# Mutating an antibody against an AraC family transcriptional regulator

Target, an AraC family transcriptional regulator from an unclassified Sphingobacterium: MRKFGINEYKLKNAFKDIFGDTVFSYIRKQKLKRAKDLLLNSELEIKEIAFLTGFKYWHHFVKVYFVYFHMKPQEVRIHQSC

Starting antibody Fv, with heavy (H:) and light (L:) chains each numbered sequentially: VH: QVQLVQSGAEVKKPGSSVKVSCKASGGNFRKMSISWVRQAPGQGLEWMGWIAPILDKPNYAQKFQGRVIITADESSNTAYMELNSLKSEDTAVYYCAKPKRRRVRIGGRLRLAYEVIWGQGTMVTVSS VL: DIVLTQTPLSLPVSLGDQASISCRSSQSVVDSDGDDYFHWYLQKPGQSPKLLIYKVSNRFSGVPDRFSGSGSGTDFTLKISRVEAEDLGVYFCSQDGEGPTTTFGAGTKLELK

A model of the two together, with the target as the first chain:
């Protein structure tokens, strides 16, 4: 991480200009995309995926996942098990 | 289809270590998760820890933190559980286990059925 | 973390009896569908545990319909409508915690009188 202070404002603005997101929102989106990849490409349980992708509480993971993808993690496997 | 085959029984002295193997066949080991559970004679089941080979990341029950090491070797499709500083209270059958999901229809609805595949167990006896 | 309390620890029965086993959890753990992450296992002598009921009330494949699970929150029950000889053994409840953790009850031995 860069030294705090004089560059934080410029880093946030540059990040938003390049990626179209705040740093926090971008990180959460990447965690959710990793979680979806694990859902589709592993036999890991929902609580294990939440743990591995950095969510402390798996029920919170399920809510945030649903808000972002409009489908619950459990439903992804049911409908996309292919 | 998936089988978990464990190493043979062991007799150990107090203060020594044991390393139990759990070889997976029939499936993709990298994509699995493997839990370790033990059962002392006449006692209940005790979860020891878990590993996800895809990230080589273990997690341990608090009781065993500092004494247990769980690892996975993708080249041999084998998970290992090593328990150090053995005591007579560690005499138990040690199981590896993995969950498995399967699509089923229950009452006209698609759901994910939950299954657990267990190894045959490994008896570890700690005696002086 | 989670503590599961099973009652009774020993349940003597005659074949054909109805049997009921209770398990109480120190914490409620539910999924986003409101289903408790709670399971029942049967272990026969010399065998590994076998899944019987998953997510409170769902019978695993091949489990007879004389087995039923119920409950919610912190109180869960397994019932056997007519006990058969093959049902004898030790029954464990389990509940998943946060992350990859799992907790088991102490077990209930279903045995002949």
């Amino acid at each position: 991480m860069r030294k705090f202070g004089i560059n934080e404002y410029k880093l946030k603005n540059a990040f938003k200009d390049i990626f179209g997101d705040t740093v926090f929102s971008y990180i959460r989106k990447q965690k959710l995309k990793r979680a979806k990849d694990l859902l589709l490409n592993s036999e890991l349980e929902i609580k294990e995926i939440a743990f591995l992708t950095g969510f402390k509480y798996w029920h919170h993971f399920v809510k945030v996942y649903f808000v972002y993808f409009h489908m619950k993690p459990q439903e992804v496997r049911i409908h996309q098990s292919c | 289809q998936v089988q978990l085959v464990q190493s043979g029984a062991e007799v150990k002295k107090p203060g020594s270590s044991v390393k139990v193997s759990c070889k997976a066949s029939g499936g993709n080991f990298r994509k699995m998760s493997i839990s370790w559970v033990r059962q002392a004679p006449g006692q209940g089941l005790e979860w020891m820890g878990w590993i996800a080979p895809i990230l080589d990341k273990p997690n341990y029950a608090q009781k065993f933190q500092g004494r247990v090491i769980i690892t996975a070797d993708e080249s041999s499709n084998t998970a290992y559980m090593e328990l150090n500083s053995l005591k007579s209270e560690d005499t138990a059958v040690y199981y590896c286990a993995k969950p498995k999901r399967r699509r089923v229809r229950i009452g006209g609805r698609l759901r994910l059925a939950y299954e657990v595949i267990w190894g045959q167990g490994t008896m570890v006896t700690v005696s002086s | 973390d989670i503590v599961l309390t099973q009652t009774p620890l020993s349940l003597p029965v005659s074949l054909g009896d109805q049997a009921s086993i209770s398990c109480r959890s120190s914490q409620s753990v539910v999924d986003s569908d409101g289903d408790d992450y709670f399971h029942w296992y049967l272990q026969k002598p010399g065998q590994s545990p076998k899944l019987l009921i998953y997510k409170v009330s769902n019978r695993f494949s091949g489990v007879p319909d004389r087995f039923s699970g119920s409950g919610s929150g912190t109180d869960f029950t397994l019932k056997i409508s007519r006990v058969e000889a093959e049902d004898l053994g030790v029954y464990f409840c389990s509940q998943d915690g946060e992350g990859p953790t799992t907790t088991f009850g102490a077990g209930t031995k279903l045995e002949l009188k």

All structures and effects on binding were computed, and none was measured in an experiment.

## H:K31S and H:R103V

H:Lys31 lay against target Asn41 and Ser42 and shared a backbone hydrogen bond with Glu43, while H:Arg103 touched target Ser81. Shortening both was predicted to weaken binding. The mutant could not be placed reliably on the target, so lost side-chain packing was only a possible cause.

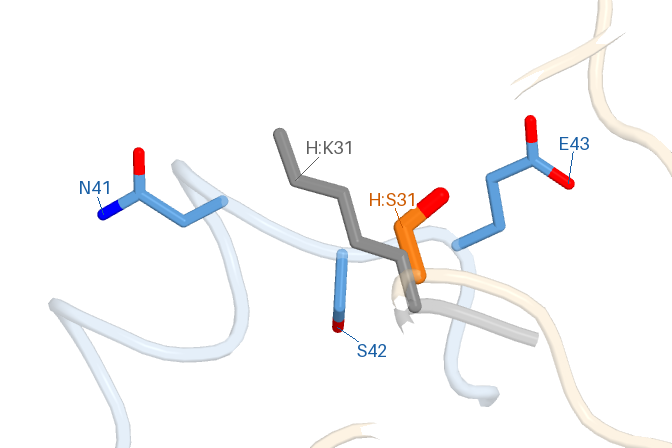
H:K31S beside target Asn41, Ser42 and Glu43, with the old side chain gray, the new one orange and the target's residues blue. Only one of the repeated predictions is pictured each time, with dashes for its possible hydrogen bonds; only those that persist from model to model count as bonds in the text.

## L:D31M, L:Y37D and L:D96E

L:Asp31 touched target Trp58, L:Asp96 touched target Lys47, and L:Tyr37 touched both. Predicted binding was stronger, and this mutant replaced the starting design as the incumbent.

L:Asp37 formed a salt bridge with target Lys47, L:Glu96 hydrogen-bonded to that lysine through its backbone, and L:Met31 had no lasting contact. A small acid probably suited the lysine's surroundings better than a bulky ring, although the three mutations were not separated.

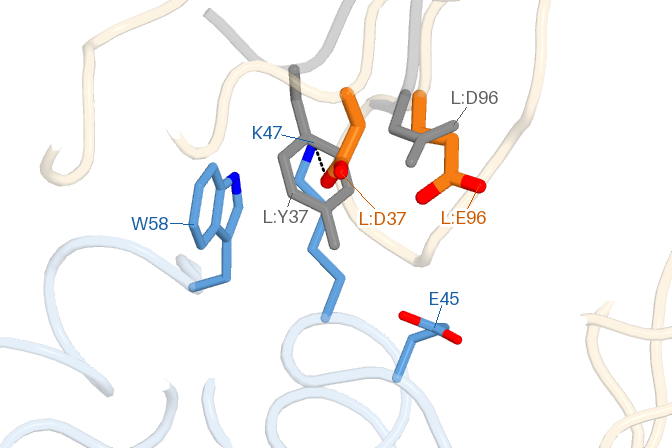
L:Y37D and L:D96E with target Glu45, Lys47 and Trp58.

## H:P53S

H:Pro53, in CDR-H2, made no consistent contact with the target. The serine mutant was more likely to bind, by the model, and became the incumbent. Serine also stayed off the target, but H:Lys31 gained packing against target Glu43. Removing proline's backbone restraint may have let the neighboring loops settle differently.

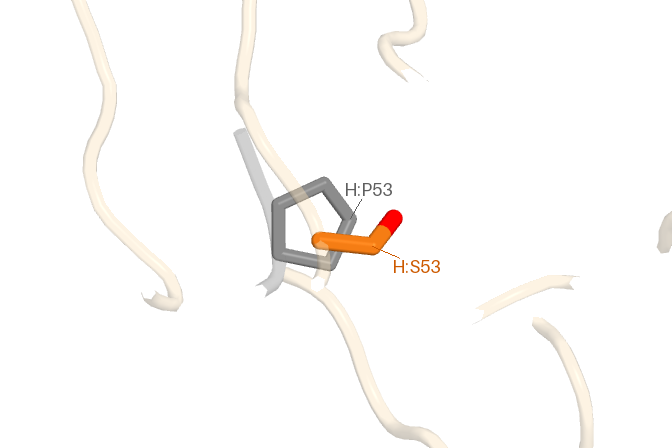
H:P53S, with no target residue near enough to draw.

## H:K31V, L:D37I and L:G99L

H:Lys31 contacted the target from Asn41 to Glu43, L:Asp37 paired with target Lys47, and L:Gly99 grazed target Phe51. With hydrophobic residues at all three sites, predicted binding was much weaker, and no dependable complex emerged. Isoleucine could not have kept the salt bridge, and leucine may have crowded CDR-L3, but the loss could not be assigned to one mutation.

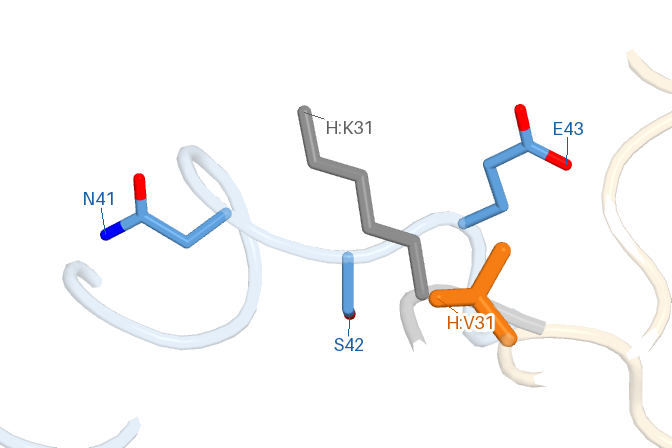
H:K31V beside target Asn41, Ser42 and Glu43.

## L:D37Y and L:T101F

This mutant restored tyrosine in place of L:Asp37, the salt-bridge partner of target Lys47, and enlarged L:Thr101, which then had no stable contact. The pair was predicted to weaken binding greatly.

L:Tyr37 rested on target Trp58, and L:Phe101 found no partner. L:Glu96 took over the salt bridge, while H:Trp50 lost its packing on target Phe51. A salt bridge to the lysine was apparently not enough, and either new ring may have disturbed the fit.

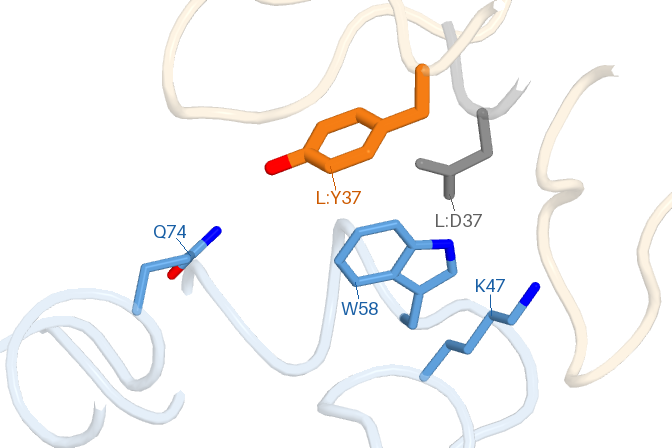
L:D37Y with target Lys47, Trp58 and Gln74.

## L:E98H

L:Glu98 packed against target Tyr57 and hydrogen-bonded to the backbone of Trp58. Histidine made the antibody less likely to bind, by the model. It kept the Tyr57 contact but lost both the bond and the packing with Trp58, suggesting that a carboxylate suited this stretch of target backbone better.

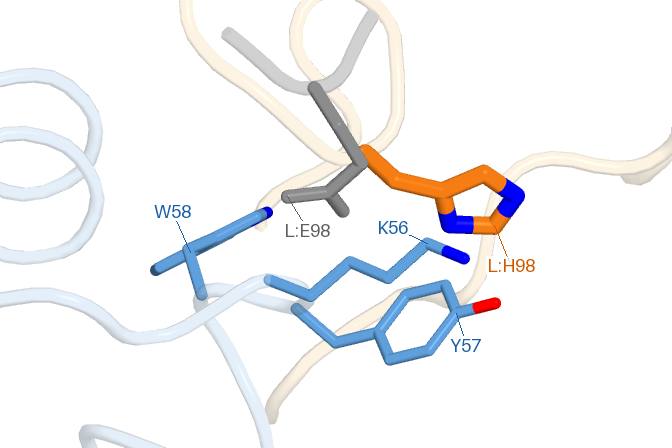
L:E98H beside target Lys56, Tyr57 and Trp58.

## H:A52W and L:D33Q

H:Ala52 sat against target Leu44, whereas L:Asp33 only brushed target Lys72 and Gln74. Predicted binding was far weaker, and the mutant's position on the target was uncertain. Tryptophan may have been too large for the space alanine filled, though the light-chain mutation could also have contributed.

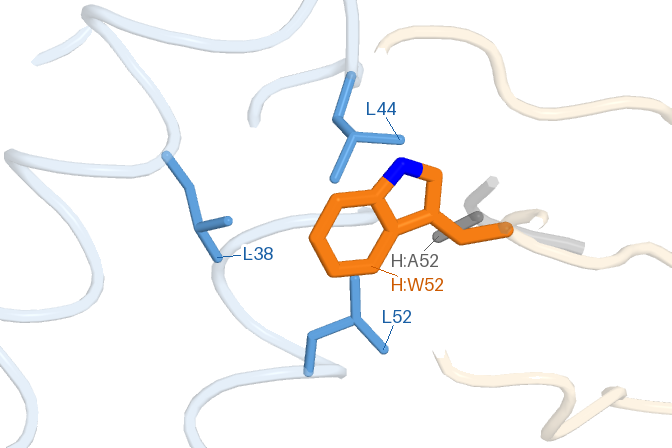
H:A52W with target Leu38, Leu44 and Leu52.

## L:E98V

L:Glu98, still contacting target Tyr57 and Trp58 in the incumbent, was changed to valine. This mutation was predicted to weaken binding. Like histidine, valine retained only Tyr57, and H:Lys57 also lost contact with target Leu52. The shared result of two unlike replacements pointed to the value of glutamate's hold on target Trp58.

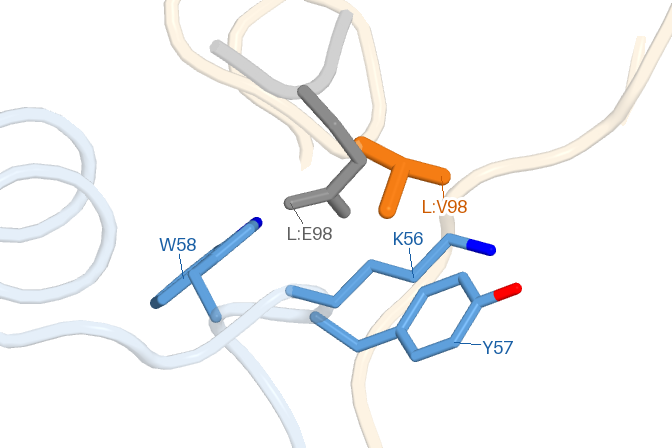
L:E98V beside target Lys56, Tyr57 and Trp58.

## H:S33Q, H:L55H and L:G99F

H:Ser33 hydrogen-bonded to target Glu48, H:Leu55 lay on target Leu52, and L:Gly99 skimmed target Phe51. By the model, the mutant was much less likely to bind. No trustworthy arrangement was found, so crowding at the former serine and glycine sites remained a conjecture, as did the loss of leucine's hydrophobic contact.

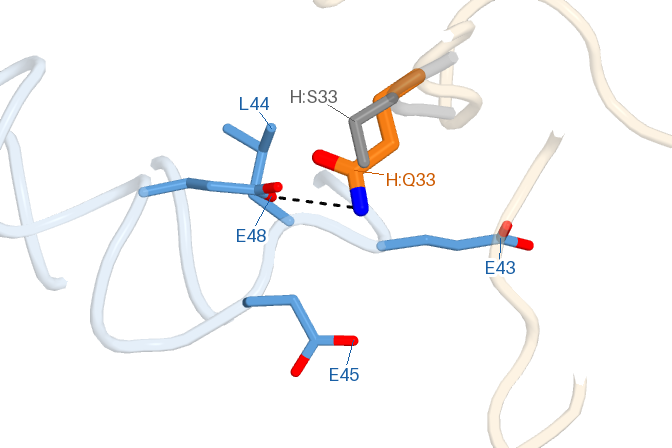
H:S33Q with target Glu43, Leu44, Glu45 and Glu48.

## H:R103L and H:L112F

In CDR-H3, H:Arg103 packed against target Ile78 and hydrogen-bonded to the backbones of Ile78 and Gln80, while H:Leu112 touched target Arg77 and Ile78. Predicted binding was essentially unchanged, and the incumbent stayed.

H:Leu103 made only glancing contacts, H:Phe112 kept both partners, and H:Arg101 came against the like-charged target Arg77. Either this region was tolerant or gains and losses cancelled.

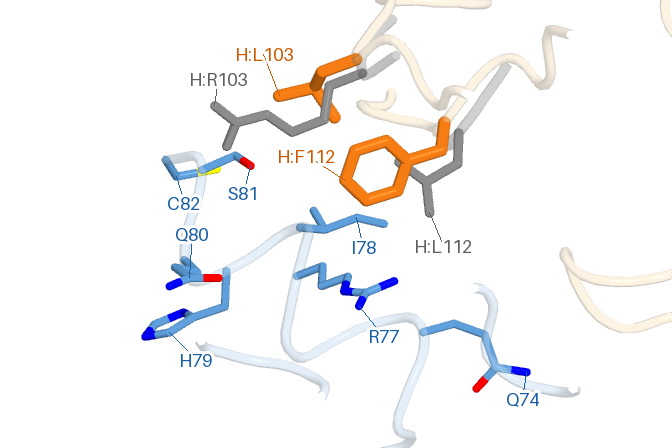
H:R103L and H:L112F with target Gln74 and Arg77 through Cys82.

## H:L55D, L:V30S and L:E98W

H:Leu55 contacted target Leu52, L:Val30 lightly touched target Trp58 and His59, and L:Glu98 held target Tyr57 and Trp58. Together the mutations were predicted to weaken binding.

H:Asp55 kept its contact and added a salt bridge to target Arg34, but neither L:Ser30 nor L:Trp98 engaged the target steadily. Given the earlier single mutants, losing L:Glu98 was a plausible part of the cost.

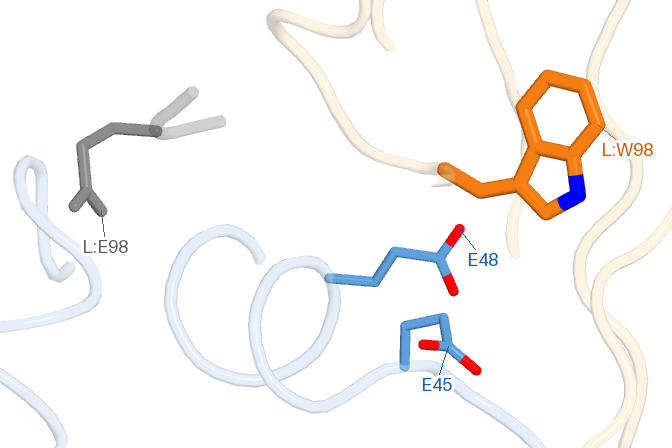
L:E98W with target Glu45 and Glu48, the old binder superimposed on the new pose.

## H:S33G and H:K57I

H:Ser33 offered its hydroxyl to target Glu48, and H:Lys57 leaned on target Leu52. Predicted binding was stronger, and both mutations were carried forward in a new incumbent.

H:Gly33 only grazed target Leu44, but H:Trp50 gained a hydrogen bond to target Glu48. H:Ile57 kept the contact with target Leu52, and H:Leu55 reached target Leu38. Elsewhere, L:Asp37 lost its salt bridge. Glycine may have allowed a closer fit, and isoleucine may have suited the leucine patch better than a charged residue; neither was tested alone.

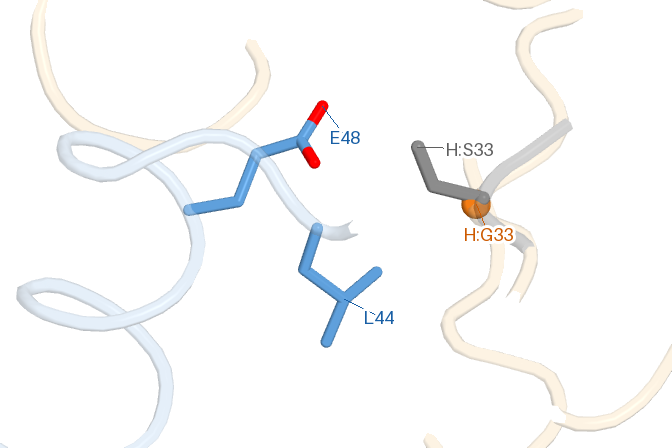
H:S33G beside target Leu44 and Glu48.

## H:P99I

H:Pro99, near the base of CDR-H3, rested against target Glu45. With isoleucine, the antibody was less likely to bind, by the model. That contact survived and the loop gained backbone bonds to target His79, but H:Leu112 left target Ile78, and L:Gly99 and L:Thr101 lost their backbone bonds to target Lys47. Proline probably maintained a loop shape that let both chains engage.

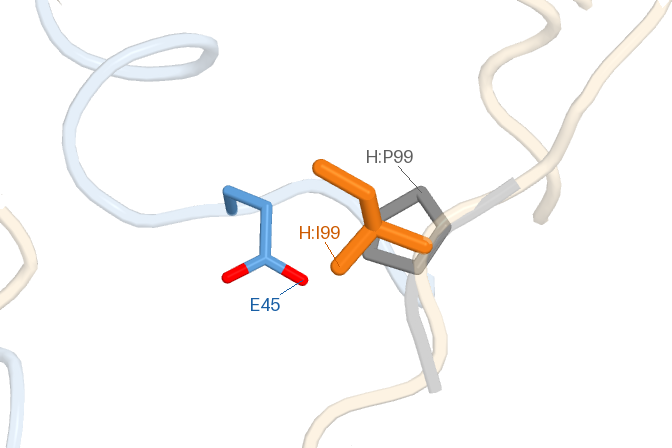
H:P99I beside target Glu45.

## H:K31Y, L:V30M and L:P100Q

H:Lys31 lay along target Asn41 to Glu43, L:Val30 now packed against target His59, and L:Pro100 met target Phe51. These mutations were predicted to weaken binding sharply. Without a reliable structure, contacts could not explain why, though replacing proline may have altered the CDR-L3 backbone.

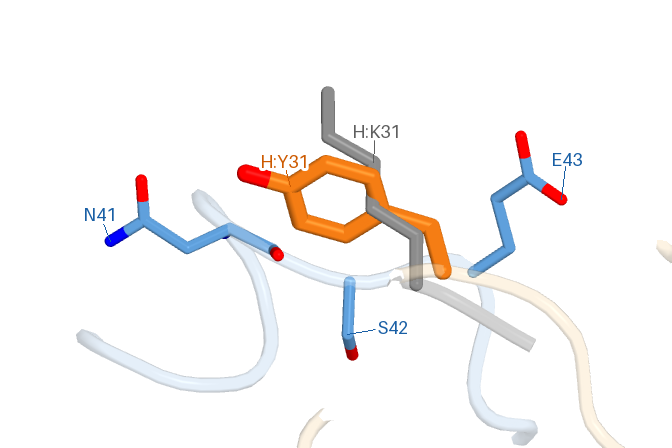
H:K31Y with target Asn41, Ser42 and Glu43, the mutant superimposed on the earlier design's pose.

## H:R101Q, H:R103K and L:T101I

H:Arg101 formed a salt bridge with target Glu45, H:Arg103 contacted target Ile78 and Gln80, and the backbone of L:Thr101 bonded to target Lys47. The mutant's predicted binding was weaker.

H:Lys103 largely preserved arginine's role, but H:Gln101 bonded to target Arg77 instead, and L:Ile101 scarcely reached target Lys47. Target Glu45, deprived of its partner, lay near the like-charged L:Glu96. Poorer charge pairing and the lost backbone bond may both have mattered.

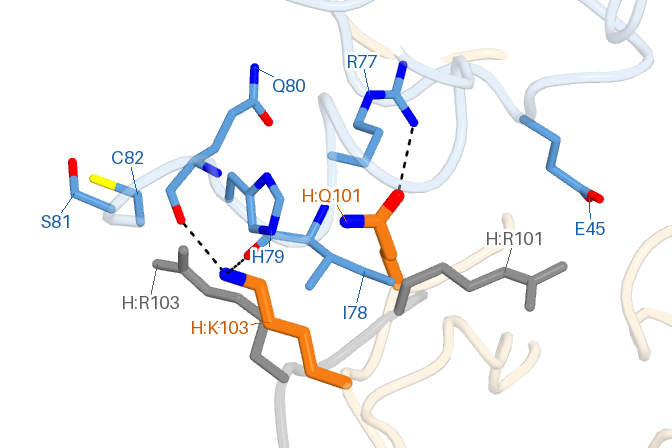
H:R103K and H:R101Q with target Glu45 and Arg77 through Cys82.

## H:G33Q, H:I57V and H:P99W

H:Gly33 just reached target Leu44, H:Ile57 touched target Leu52, and H:Pro99 touched target Glu45. This mutant was far less likely to bind, by the model, and had no well-defined placement. Losing H:Pro99 had already been unfavorable alone, and glutamine at H:33 had appeared in another large loss, so either could have contributed.

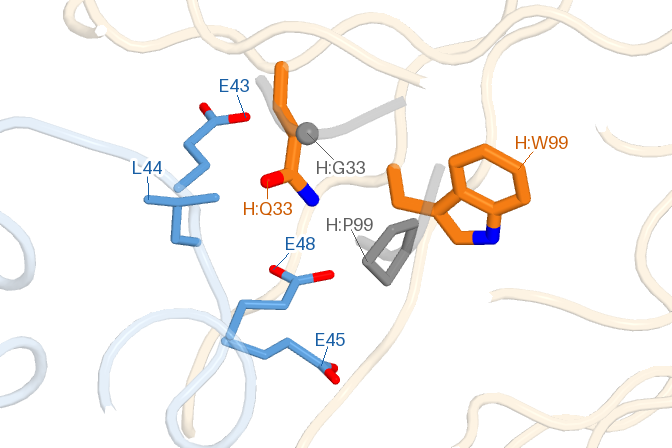
H:G33Q and H:P99W with target Glu43, Leu44, Glu45 and Glu48.

## L:S32G

L:Ser32, in CDR-L1, lay against target Trp58. Removing its side chain left predicted binding about the same, and the incumbent was retained. Glycine only brushed target Trp58 and His59, suggesting that serine's contact contributed little.

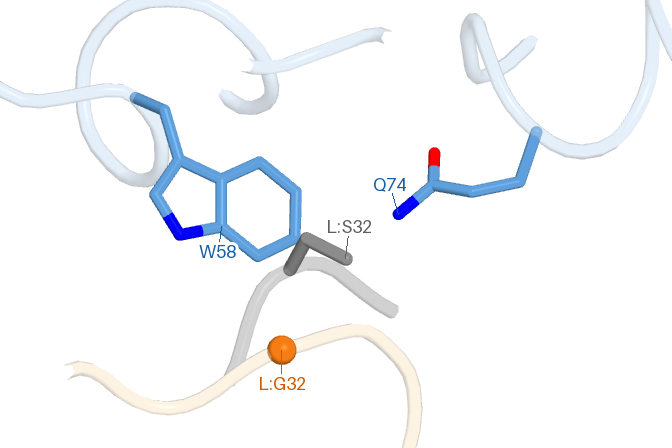
L:S32G with target Trp58 and Gln74.

## H:S33G, H:P53S, H:K57I, L:D31M, L:Y37D and L:D96E together

The best design carried these six mutations. Its predicted binding was far stronger than that of the starting antibody, and its interface was modelled with confidence.

Final sequence: VH: QVQLVQSGAEVKKPGSSVKVSCKASGGNFRKMGISWVRQAPGQGLEWMGWIASILDIPNYAQKFQGRVIITADESSNTAYMELNSLKSEDTAVYYCAKPKRRRVRIGGRLRLAYEVIWGQGTMVTVSS VL: DIVLTQTPLSLPVSLGDQASISCRSSQSVVMSDGDDDFHWYLQKPGQSPKLLIYKVSNRFSGVPDRFSGSGSGTDFTLKISRVEAEDLGVYFCSQEGEGPTTTFGAGTKLELK

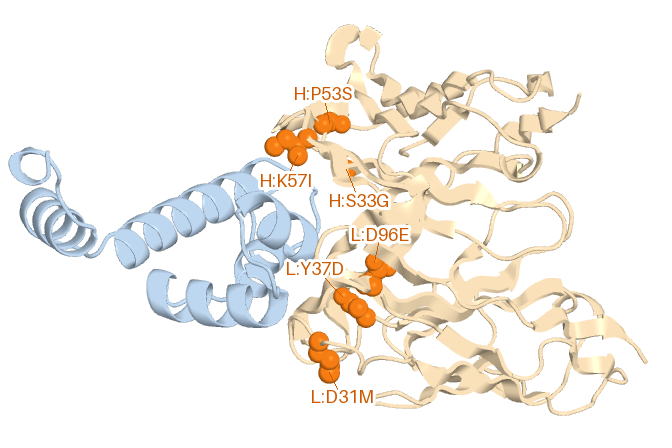
The final complex, with the target pale blue, the binder pale orange and side chains that differ from the start as orange spheres.

The predictions favored a hydrophobic CDR-H2 face against target Leu38, Leu44, Phe51 and Leu52, supplied by H:Trp50, a small H:Ala52, H:Leu55 and H:Ile57. Nearby, serine was preferred to proline at H:53, and H:33 was best kept small. Complementary charges accompanied this patch: H:Lys98 and H:Arg101 paired with target Glu43 and Glu45, and L:Glu96 with target Lys47, which also bonded to the backbones of L:Gly99 and L:Thr101.

Single mutants gave the clearest support for keeping L:Glu98 at the backbone of target Trp58 and H:Pro99 against target Glu45. Evidence for keeping H:Lys31 and L:Asp37 was consistent but came only from combined mutations, as did the case against bulk at H:33, H:52 and L:99. The model tolerated some change at H:103, H:112 and L:32, but generally favored designs that kept the charged partners and avoided enlarging the small residues facing the target.